The surface this nanobody covers is a largely helical patch on a bacterial TerB family tellurite resistance protein, where nonpolar side chains lie among charged and polar ones.

Target sequence: MFLNKLSNNEKNAFLELAHYIARSDNDFSDKQKAIIQTYCLEMQINNIDFNQSSFEIKSVLENFKTENSQKIILLELMALVYSDNILHDKERDVLNQIIEIFNFNPALLNVYSEWTKSILAITAQGQALLEL

Starting nanobody: DVQLVESGGGLVQPGGSLRLSCAASGDISRIVGTGWYRQAPGKQRELVATIYILGSTDYADSVKGRFTISRDNAKNTVYLQMNSLRPEDTAVYYCNAQKEIAPYIIEDYWGQGTLVTVSS

Co-folded model of the target and the binder:
């Protein structure tokens, strides 16, 4: 939704983060794989072969220099992890780690979580209305 | 709004080959992945292979090196080349399309399935 506002370096870093968080509970779902493809389309970059052993979260997060970029990626990652309507413990742990590294107020996680639930619910309602 | 038409199933001997086709029509904008799932009697439906809109692929471990997924964009058709077929590959093969219907919402569309039987 907001990924076109990122710089090219930030787009590549975001794609690594998306793979990392989606794989964090060893249940990288087909929906999450499809959403990552939609991210690639929005950002106009190719998907990657993610290498877990070379990933270092602090190094990747250094690519996001502005508070606006940091908030964009947090919001987009929240949408990815809620794709199955459940925020799993390991995914929550990764989001909390990002919030800590960026030195954001911990309450921001709840605000973005509620926004994500609301957009998913409104969209599902819209689909149901088309089916009446 | 997306129709998937499968073809190419049938009976084949062990070690043989088949090529499945899946033609997509209707509102195919925002399809981000197309692929194949299979279901043997008494088993759960499982991923076989998917090709994504940007060209990356995903294969089940059981078919790697034997099956190849490919796409013809001009025909809106996805192919599954199945080589070195084994009796355990016997299943109904379903074409699947994953479409982004709204932000963060992926909907699955399914074909009717085509039976592949590998037996002597």
């Amino acid at each position: 939704m907001f990924l076109n506002k990122l710089s090219n370096n930030e787009k590549n870093a975001f794609l690594e983060l998306a793979h990392y968080i989606a794989r964090s509970d060893n249940d990288f779902s087909d929906k999450q794989k499809a959403i990552i493809q939609t991210y690639c389309l929005e950002m106009q970059i190719n998907n990657i072969d993610f290498n877990q052993s070379s990933f270092e979260i602090k190094s990747v997060l250094e690519n996001f220099k502005t508070e606006n970029s940091q908030k964009i990626i947090l919001l987009e990652l929240m949408a990815l992890v809620y794709s199955d309507n459940i925020l799993h413990d390991k995914e929550r742990d990764v989001l909390n780690q990002i919030i800590e590294i960026f030195n954001f107020n911990p309450a921001l996680l709840n605000v973005y979580s509620e926004w994500t639930k609301s957009i998913l619910a409104i969209t599902a309602q819209g689909q149901a209305l088309l089916e009446l | 709004d997306v129709q998937l038409v499968e073809s190419g199933g049938g009976l084949v001997q062990p070690g043989g080959s088949l090529r499945l086709s899946c033609a997509a029509s209707g509102d195919i904008s925002r399809i981000v992945g197309t692929g194949w799932y299979r279901q043997a009697p008494g088993k759960q439906r499982e991923l076989v292979a998917t090709i994504y809109i940007l060209g990356s692929t995903d294969y089940a471990d059981s078919v790697k090196g034997r099956f190849t997924i490919s796409r013809d964009n001009a025909k809106n058709t996805v192919y599954l080349q199945m080589n070195s077929l084994r009796p355990e590959d016997t299943a109904v093969y379903y074409c699947n399309a994953q479409k982004e219907i709204a932000p963060y919402i992926i909907e699955d569309y399914w074909g009717q399935g085509t039976l592949v039987t590998v037996s002597s």

Residues are numbered sequentially along each chain, not by an antibody scheme. Every structure and every change in binding described here is predicted, not measured.

The binder's CDR2 lies against target residues Lys33, Gln37, Cys40 and Leu41, while its CDR3 stretches from the target's Asp30 and Ala34 to Glu76, Trp115 and Gln127. Each mutant is made from the best design so far, the incumbent, and compared with it.

For isoleucine 53 to proline with tyrosine 104 to arginine, the predicted change in binding is negligible. Pro53 still rests on the target's Leu41. Arg104 gives up the target's Met1 and Trp115 but forms salt bridges with Glu42 and Glu76, hydrogen bonds to Thr38 and packs against Tyr39 and Ala79. Charge pairing may compensate for the lost ring. The starting design remains the incumbent.

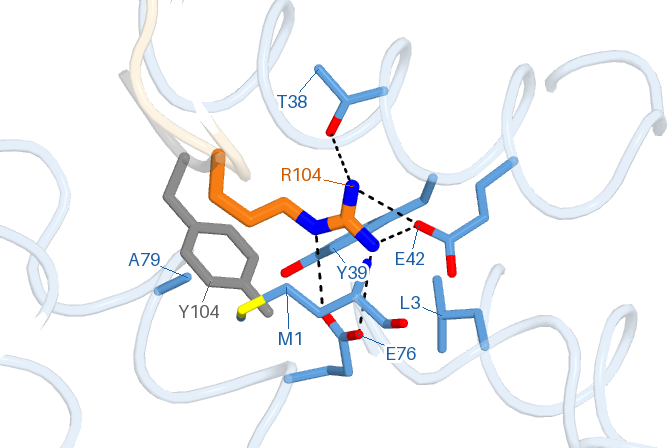
Tyrosine 104 to arginine near target Glu42 and Glu76, with the old side chain gray, the new one orange and target residues blue. Throughout, dashed lines are the polar contacts of just the one model drawn; some don't hold up in repeat predictions, and the text doesn't count them.

With serine 56 to threonine and isoleucine 106 to proline, predicted binding is severely impaired. Ser56 donates or accepts a hydrogen bond at the target's Gln37 in the incumbent, and Ile106 covers Ala34 and Ile35. The mutant cannot be placed reliably on the target, so its contacts are unknown. Proline may distort CDR3, but the threonine cannot be cleared.

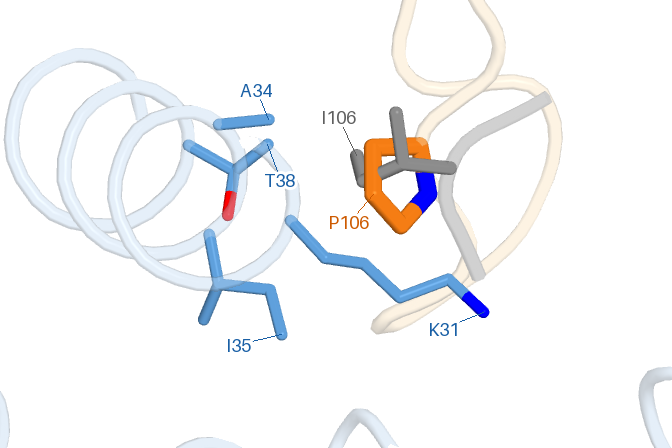
Isoleucine 106 to proline, with target Lys31, Ala34, Ile35 and Thr38.

Introducing tyrosine 52 to tryptophan and serine 56 to glutamate raises the predicted affinity. Where tyrosine touches only the target's Gln37, the broader indole also covers Lys33 and Ala34. Glu56 keeps the hydrogen bond to Gln37 and adds one to the target's Asn47, both amides being good partners for a carboxylate. Either gain could outweigh the binder's Gln98 drawing away from target Asp30 and Ala34. This mutant becomes the incumbent.

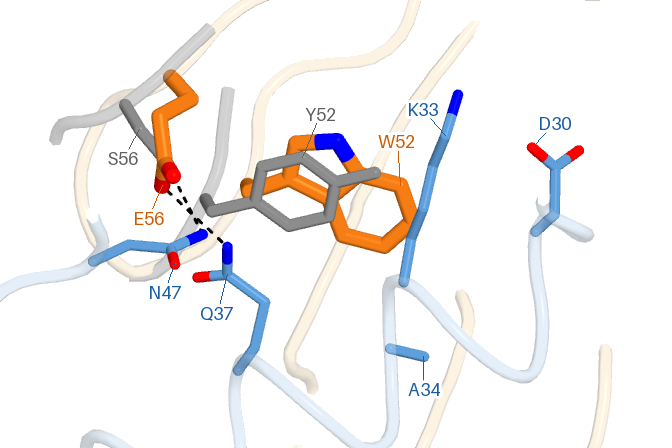
Tyrosine 52 to tryptophan and serine 56 to glutamate, with target Lys33, Ala34, Gln37 and Asn47.

Valine 32 to lysine with tyrosine 104 to phenylalanine seems, in the model, highly unfavorable to binding. Lys32, in CDR1, keeps the contact with the target's Ala34 but finds no charged partner. Phe104 still packs against target Met1 and Ala79 and adds Ile119, yet without a hydroxyl it loses the hydrogen bonds to Glu76 and the Met1 backbone. An unsatisfied charge on either chain could be the cost.

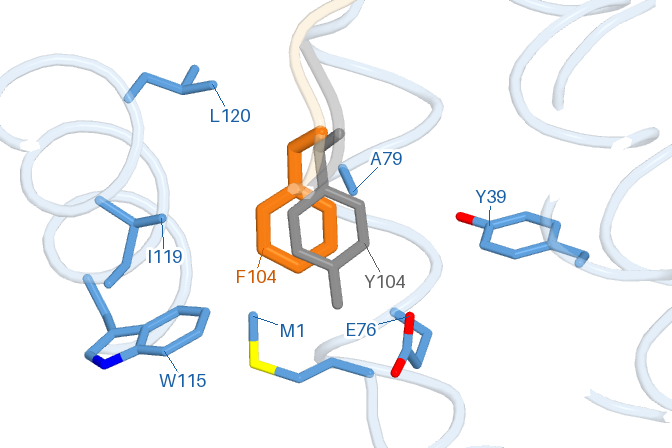
Tyrosine 104 to phenylalanine, with target Met1, Glu76, Ala79 and Ile119.

The binder with glutamate 56 to arginine and isoleucine 105 to tryptophan is predicted to underperform the incumbent badly. Arg56 gains a salt bridge to the target's Asp49 but abandons Gln37, and the binder's Asp58 loses its salt bridge to target Lys33. Trp105 shifts from the target's Leu120 to Ala124, keeping Thr123. The new charge pair may come at the price of unseating CDR2, or the indole may be too bulky.

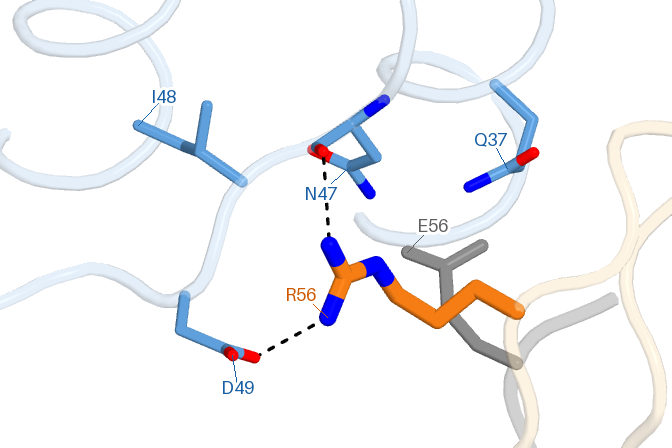
Glutamate 56 to arginine, with target Gln37, Asn47, Ile48 and Asp49.

The computed outcome of valine 32 to phenylalanine with tyrosine 104 to leucine is a large loss of binding. No dependable model of the complex emerges, so there are no new contacts to read. Leucine cannot supply tyrosine's hydrogen bond to the target's Glu76, and phenylalanine may crowd the spot where valine meets the target's Ala34.

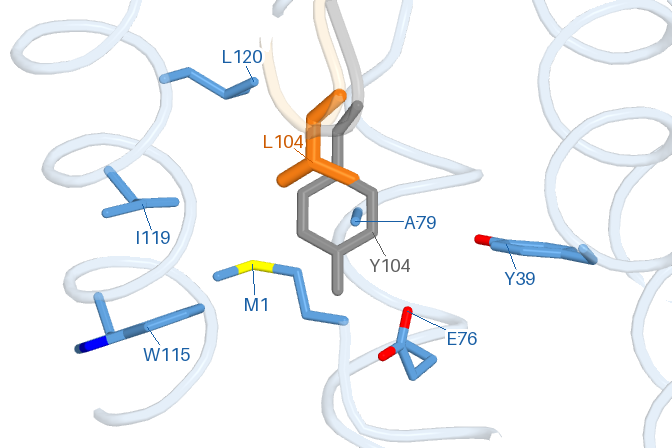
Tyrosine 104 to leucine, with target Met1, Glu76, Ala79 and Trp115.

Isoleucine 53 to lysine with aspartate 58 to asparagine brings no real change in predicted binding. Lys53 lies against the target's Leu41 as isoleucine does, presumably through its hydrocarbon stem. Neutral Asn58 loses the salt bridge to the target's Lys33 and finds no lasting replacement, so that bridge appears dispensable here. The incumbent stays.

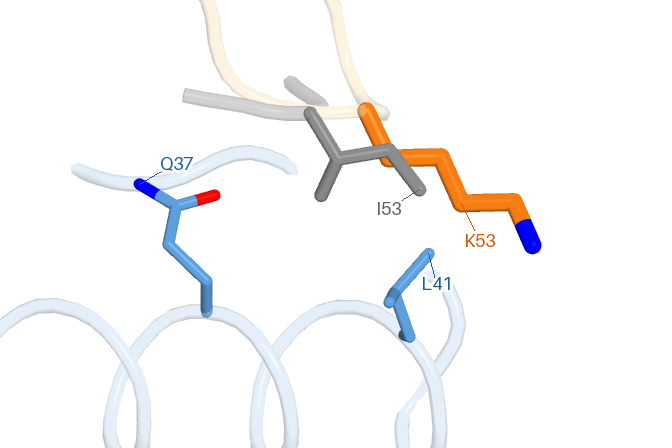
Isoleucine 53 to lysine, with target Gln37 and Leu41.

With aspartate 58 to glutamate and alanine 102 to glycine, predicted binding is improved. One methylene longer, Glu58 both pairs with the target's Lys33 and packs against it. Gly102, like alanine, only grazes target Thr123, but its flexibility may help CDR3 settle: the binder's Ile101 gains a backbone hydrogen bond to target Gln127, and Tyr104 gains target Tyr39 and Trp115. The credit cannot be divided, and both mutations are carried forward.

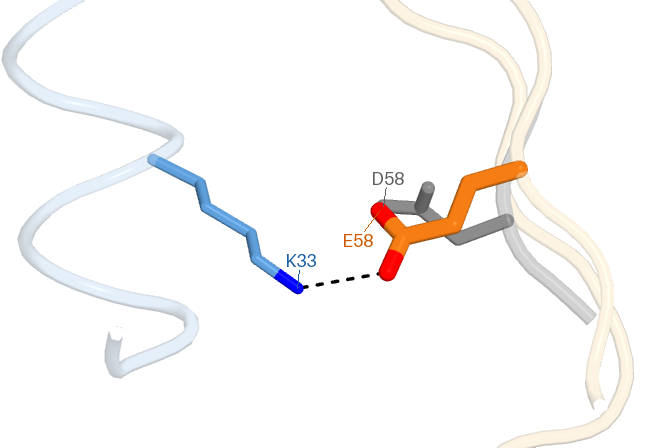
Aspartate 58 to glutamate, with target Lys33.

Introducing tryptophan 52 to tyrosine and isoleucine 53 to valine leaves the predicted affinity about the same. Tyr52 retreats from the target's Lys33 and Ala34 to Gln37 alone, while Val53 keeps Leu41. The binder's Gln98 recovers its contacts with target Asp30 and Ala34, which may offset the smaller ring. Neither mutation is kept.

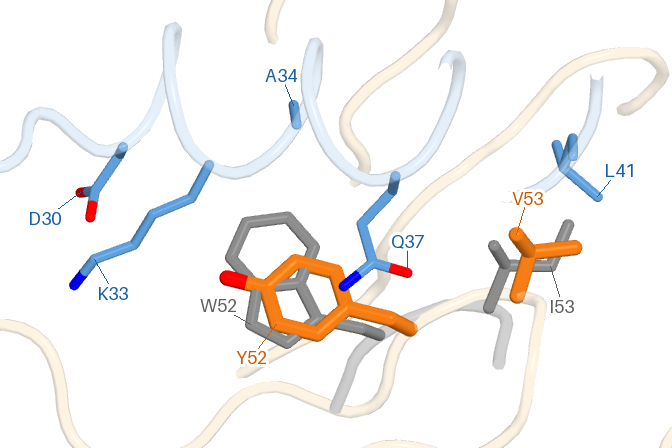
Tryptophan 52 to tyrosine and isoleucine 53 to valine, with target Lys33, Ala34, Gln37 and Leu41.

Leucine 54 to glutamine with isoleucine 106 to tyrosine appears strongly unfavorable to predicted binding. Gln54 trades the target's Leu41 for Gln37 and puts a polar group near Cys40. Tyr106 keeps target Ala34 and Ile35 and adds hydrogen bonds to Thr38 and the Ala34 backbone. However, the binder's Glu100 and Tyr104 lose packing, and its Glu58 approaches the like-charged target Asp30. The new bonds may come with a poorer overall fit.

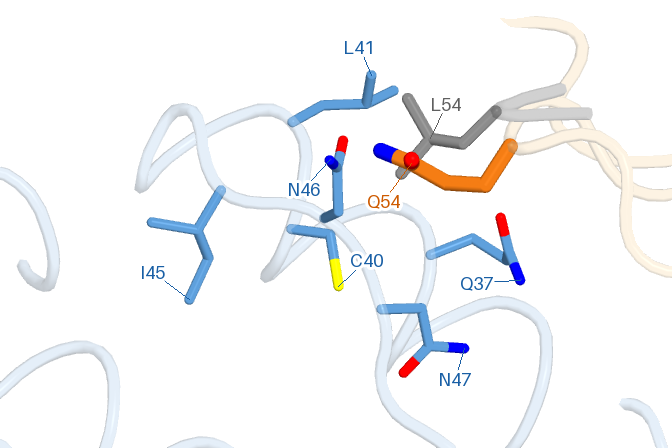
Leucine 54 to glutamine, with target Gln37, Cys40 and Leu41.

The binder with glutamine 98 to leucine and isoleucine 105 to threonine is expected to outbind the incumbent. Gln98 only brushes the target, whereas Leu98 packs against its Asp30 and Ala34. Thr105 keeps target Thr123 and releases Leu120, and the binder's Ile106 gains target Lys31. Nonpolar packing over the small alanine is a plausible source of the gain, though neither mutation is tested alone. This mutant is the new incumbent.

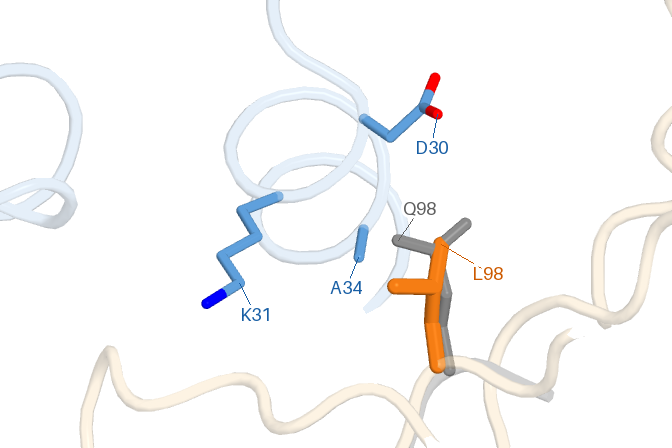
Glutamine 98 to leucine, with target Asp30, Lys31 and Ala34.

The outcome of glutamate 56 to alanine with proline 103 to phenylalanine is a loss of predicted binding. Alanine cannot keep the hydrogen bonds to the target's Gln37 and Asn47, and the binder's Leu54 slips off Gln37 and Cys40. Phe103 touches the same target residues as proline, Met1 and Ile119, so its bulk buys no new partner.

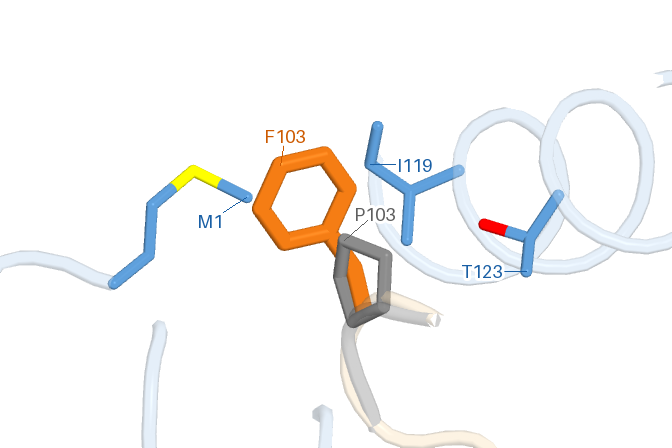
Proline 103 to phenylalanine, with target Met1, Ile119 and Thr123.

For proline 103 to methionine with tyrosine 104 to tryptophan, the predicted change in binding is a decrease. Met103 keeps the target's Met1 and Ile119. Trp104 still hydrogen bonds to target Glu76 but loses Met1 and Tyr39. The larger ring may fit less well, or the loop may miss the rigidity of proline.

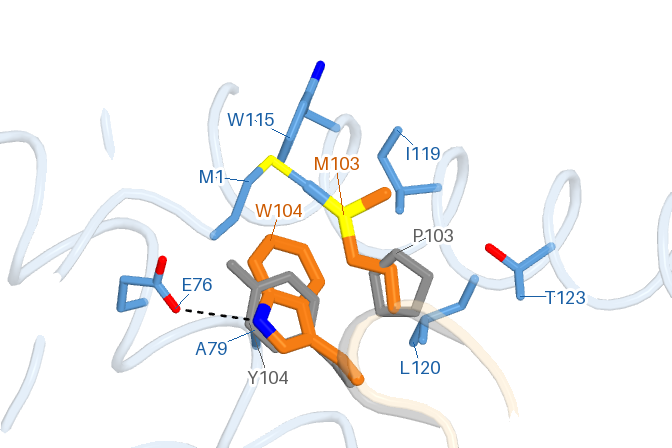
Proline 103 to methionine and tyrosine 104 to tryptophan, with target Met1, Glu76, Trp115 and Ile119.

With glutamate 56 to threonine and proline 103 to leucine, modelled binding is greatly impaired. The short Thr56 scarcely reaches the target's Gln37 and makes neither of glutamate's hydrogen bonds, while the binder's Leu54 and Glu58 lose packing. Leu103 retains target Met1 and Ile119. The contacts point to a loosened CDR2, although losing proline may also matter.

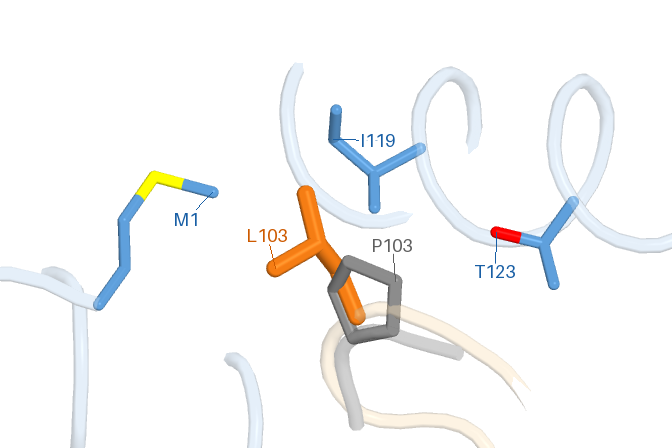
Proline 103 to leucine, with target Met1, Ile119 and Thr123.

Introducing threonine 105 to serine and isoleucine 106 to tryptophan sharply lowers the predicted affinity. Ser105 still meets the target's Thr123. Trp106 keeps target Ile35 but exchanges Lys31 and Ala34 for Thr38, and the binder's Glu58 and Glu107 come close to target Asp30 and Glu131, respectively. As with tyrosine, a large ring at 106 may push the binder into a less favorable position.

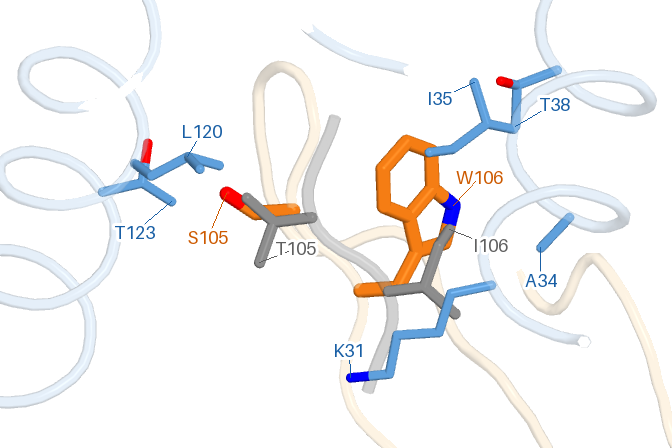
Threonine 105 to serine and isoleucine 106 to tryptophan, with target Ala34, Ile35, Thr38 and Thr123.

Tryptophan 52 to tyrosine with glutamate 56 to aspartate seems inconsequential for predicted binding. Tyr52 loses the target's Ala34 but covers Lys33 and Gln37, and Asp56 preserves the hydrogen bonds to Gln37 and Asn47. The carboxylate apparently matters more than the length of its stalk. The incumbent is retained.

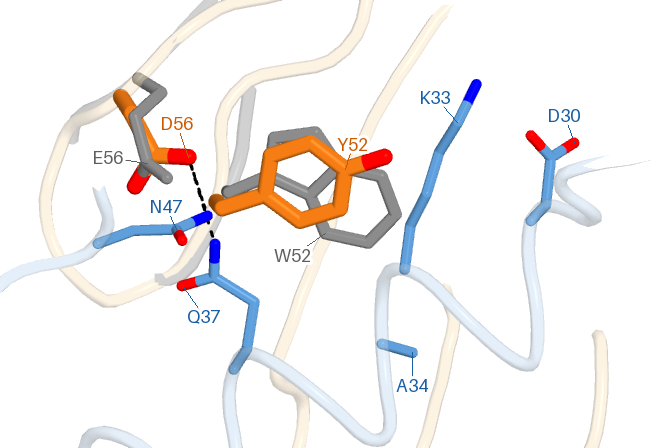
Tryptophan 52 to tyrosine and glutamate 56 to aspartate, with target Lys33, Gln37 and Asn47.

The binder with valine 32 to leucine and tryptophan 52 to threonine is predicted to fall far short of the incumbent. Leu32 adds the target's Thr38 to Ala34, while Thr52 touches only Gln37, and the binder's Leu54, Glu58 and Leu98 each lose packing. Tyrosine at 52 can also be confined to Gln37 without penalty, so the cause may be the absence of any ring, or crowding at 32.

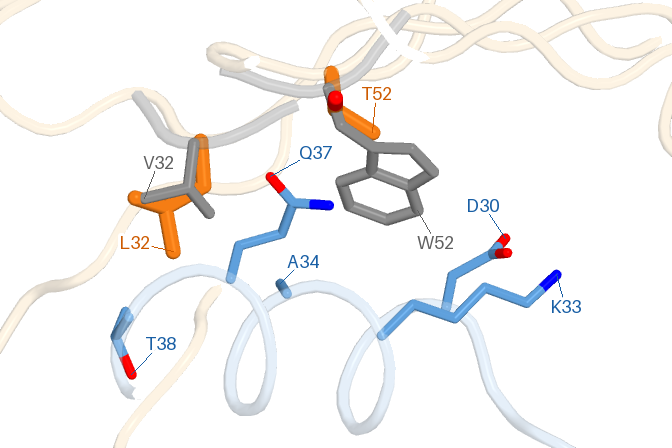
Valine 32 to leucine and tryptophan 52 to threonine, with target Lys33, Ala34, Gln37 and Thr38.

The best design overall carries Trp52, Glu56, Glu58, Leu98, Gly102 and Thr105. It is predicted to bind far better than the starting nanobody, with a confidently modelled interface.

Final nanobody: DVQLVESGGGLVQPGGSLRLSCAASGDISRIVGTGWYRQAPGKQRELVATIWILGETEYADSVKGRFTISRDNAKNTVYLQMNSLRPEDTAVYYCNALKEIGPYTIEDYWGQGTLVTVSS

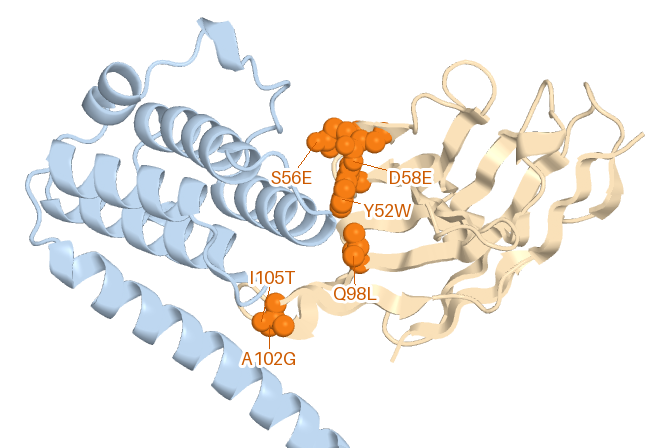
The whole final complex, with the target pale blue, the binder pale orange and side chains that differ from the start as orange spheres.

Because the mutations come in pairs, the preferences at single positions are inferences. In CDR2, the predictions favor an aromatic ring at 52 over the target's Lys33 and Gln37, leucine at 54 against Cys40 and Leu41, and a carboxylate at 56 linking Gln37 and Asn47. Glutamate at 58 suits the target's Lys33, though its salt bridge seems optional, and position 53 tolerates varied side chains.

In CDR3, they favor tyrosine at 104, which combines broad packing with a hydrogen bond to the target's Glu76; only arginine, also able to bond there, appears in a mutant that holds level. Gly102 and Pro103 precede it, and a modest threonine at 105 meets target Thr123. Around the target's Ala34, the preferred side chains are aliphatic: Val32 from CDR1, Leu98 and Ile106. The predictions argue against enlarging 32, placing rings or proline at 106, replacing Pro103, or giving up the hydrogen bonds at 56 and 104, even when new contacts appear in exchange.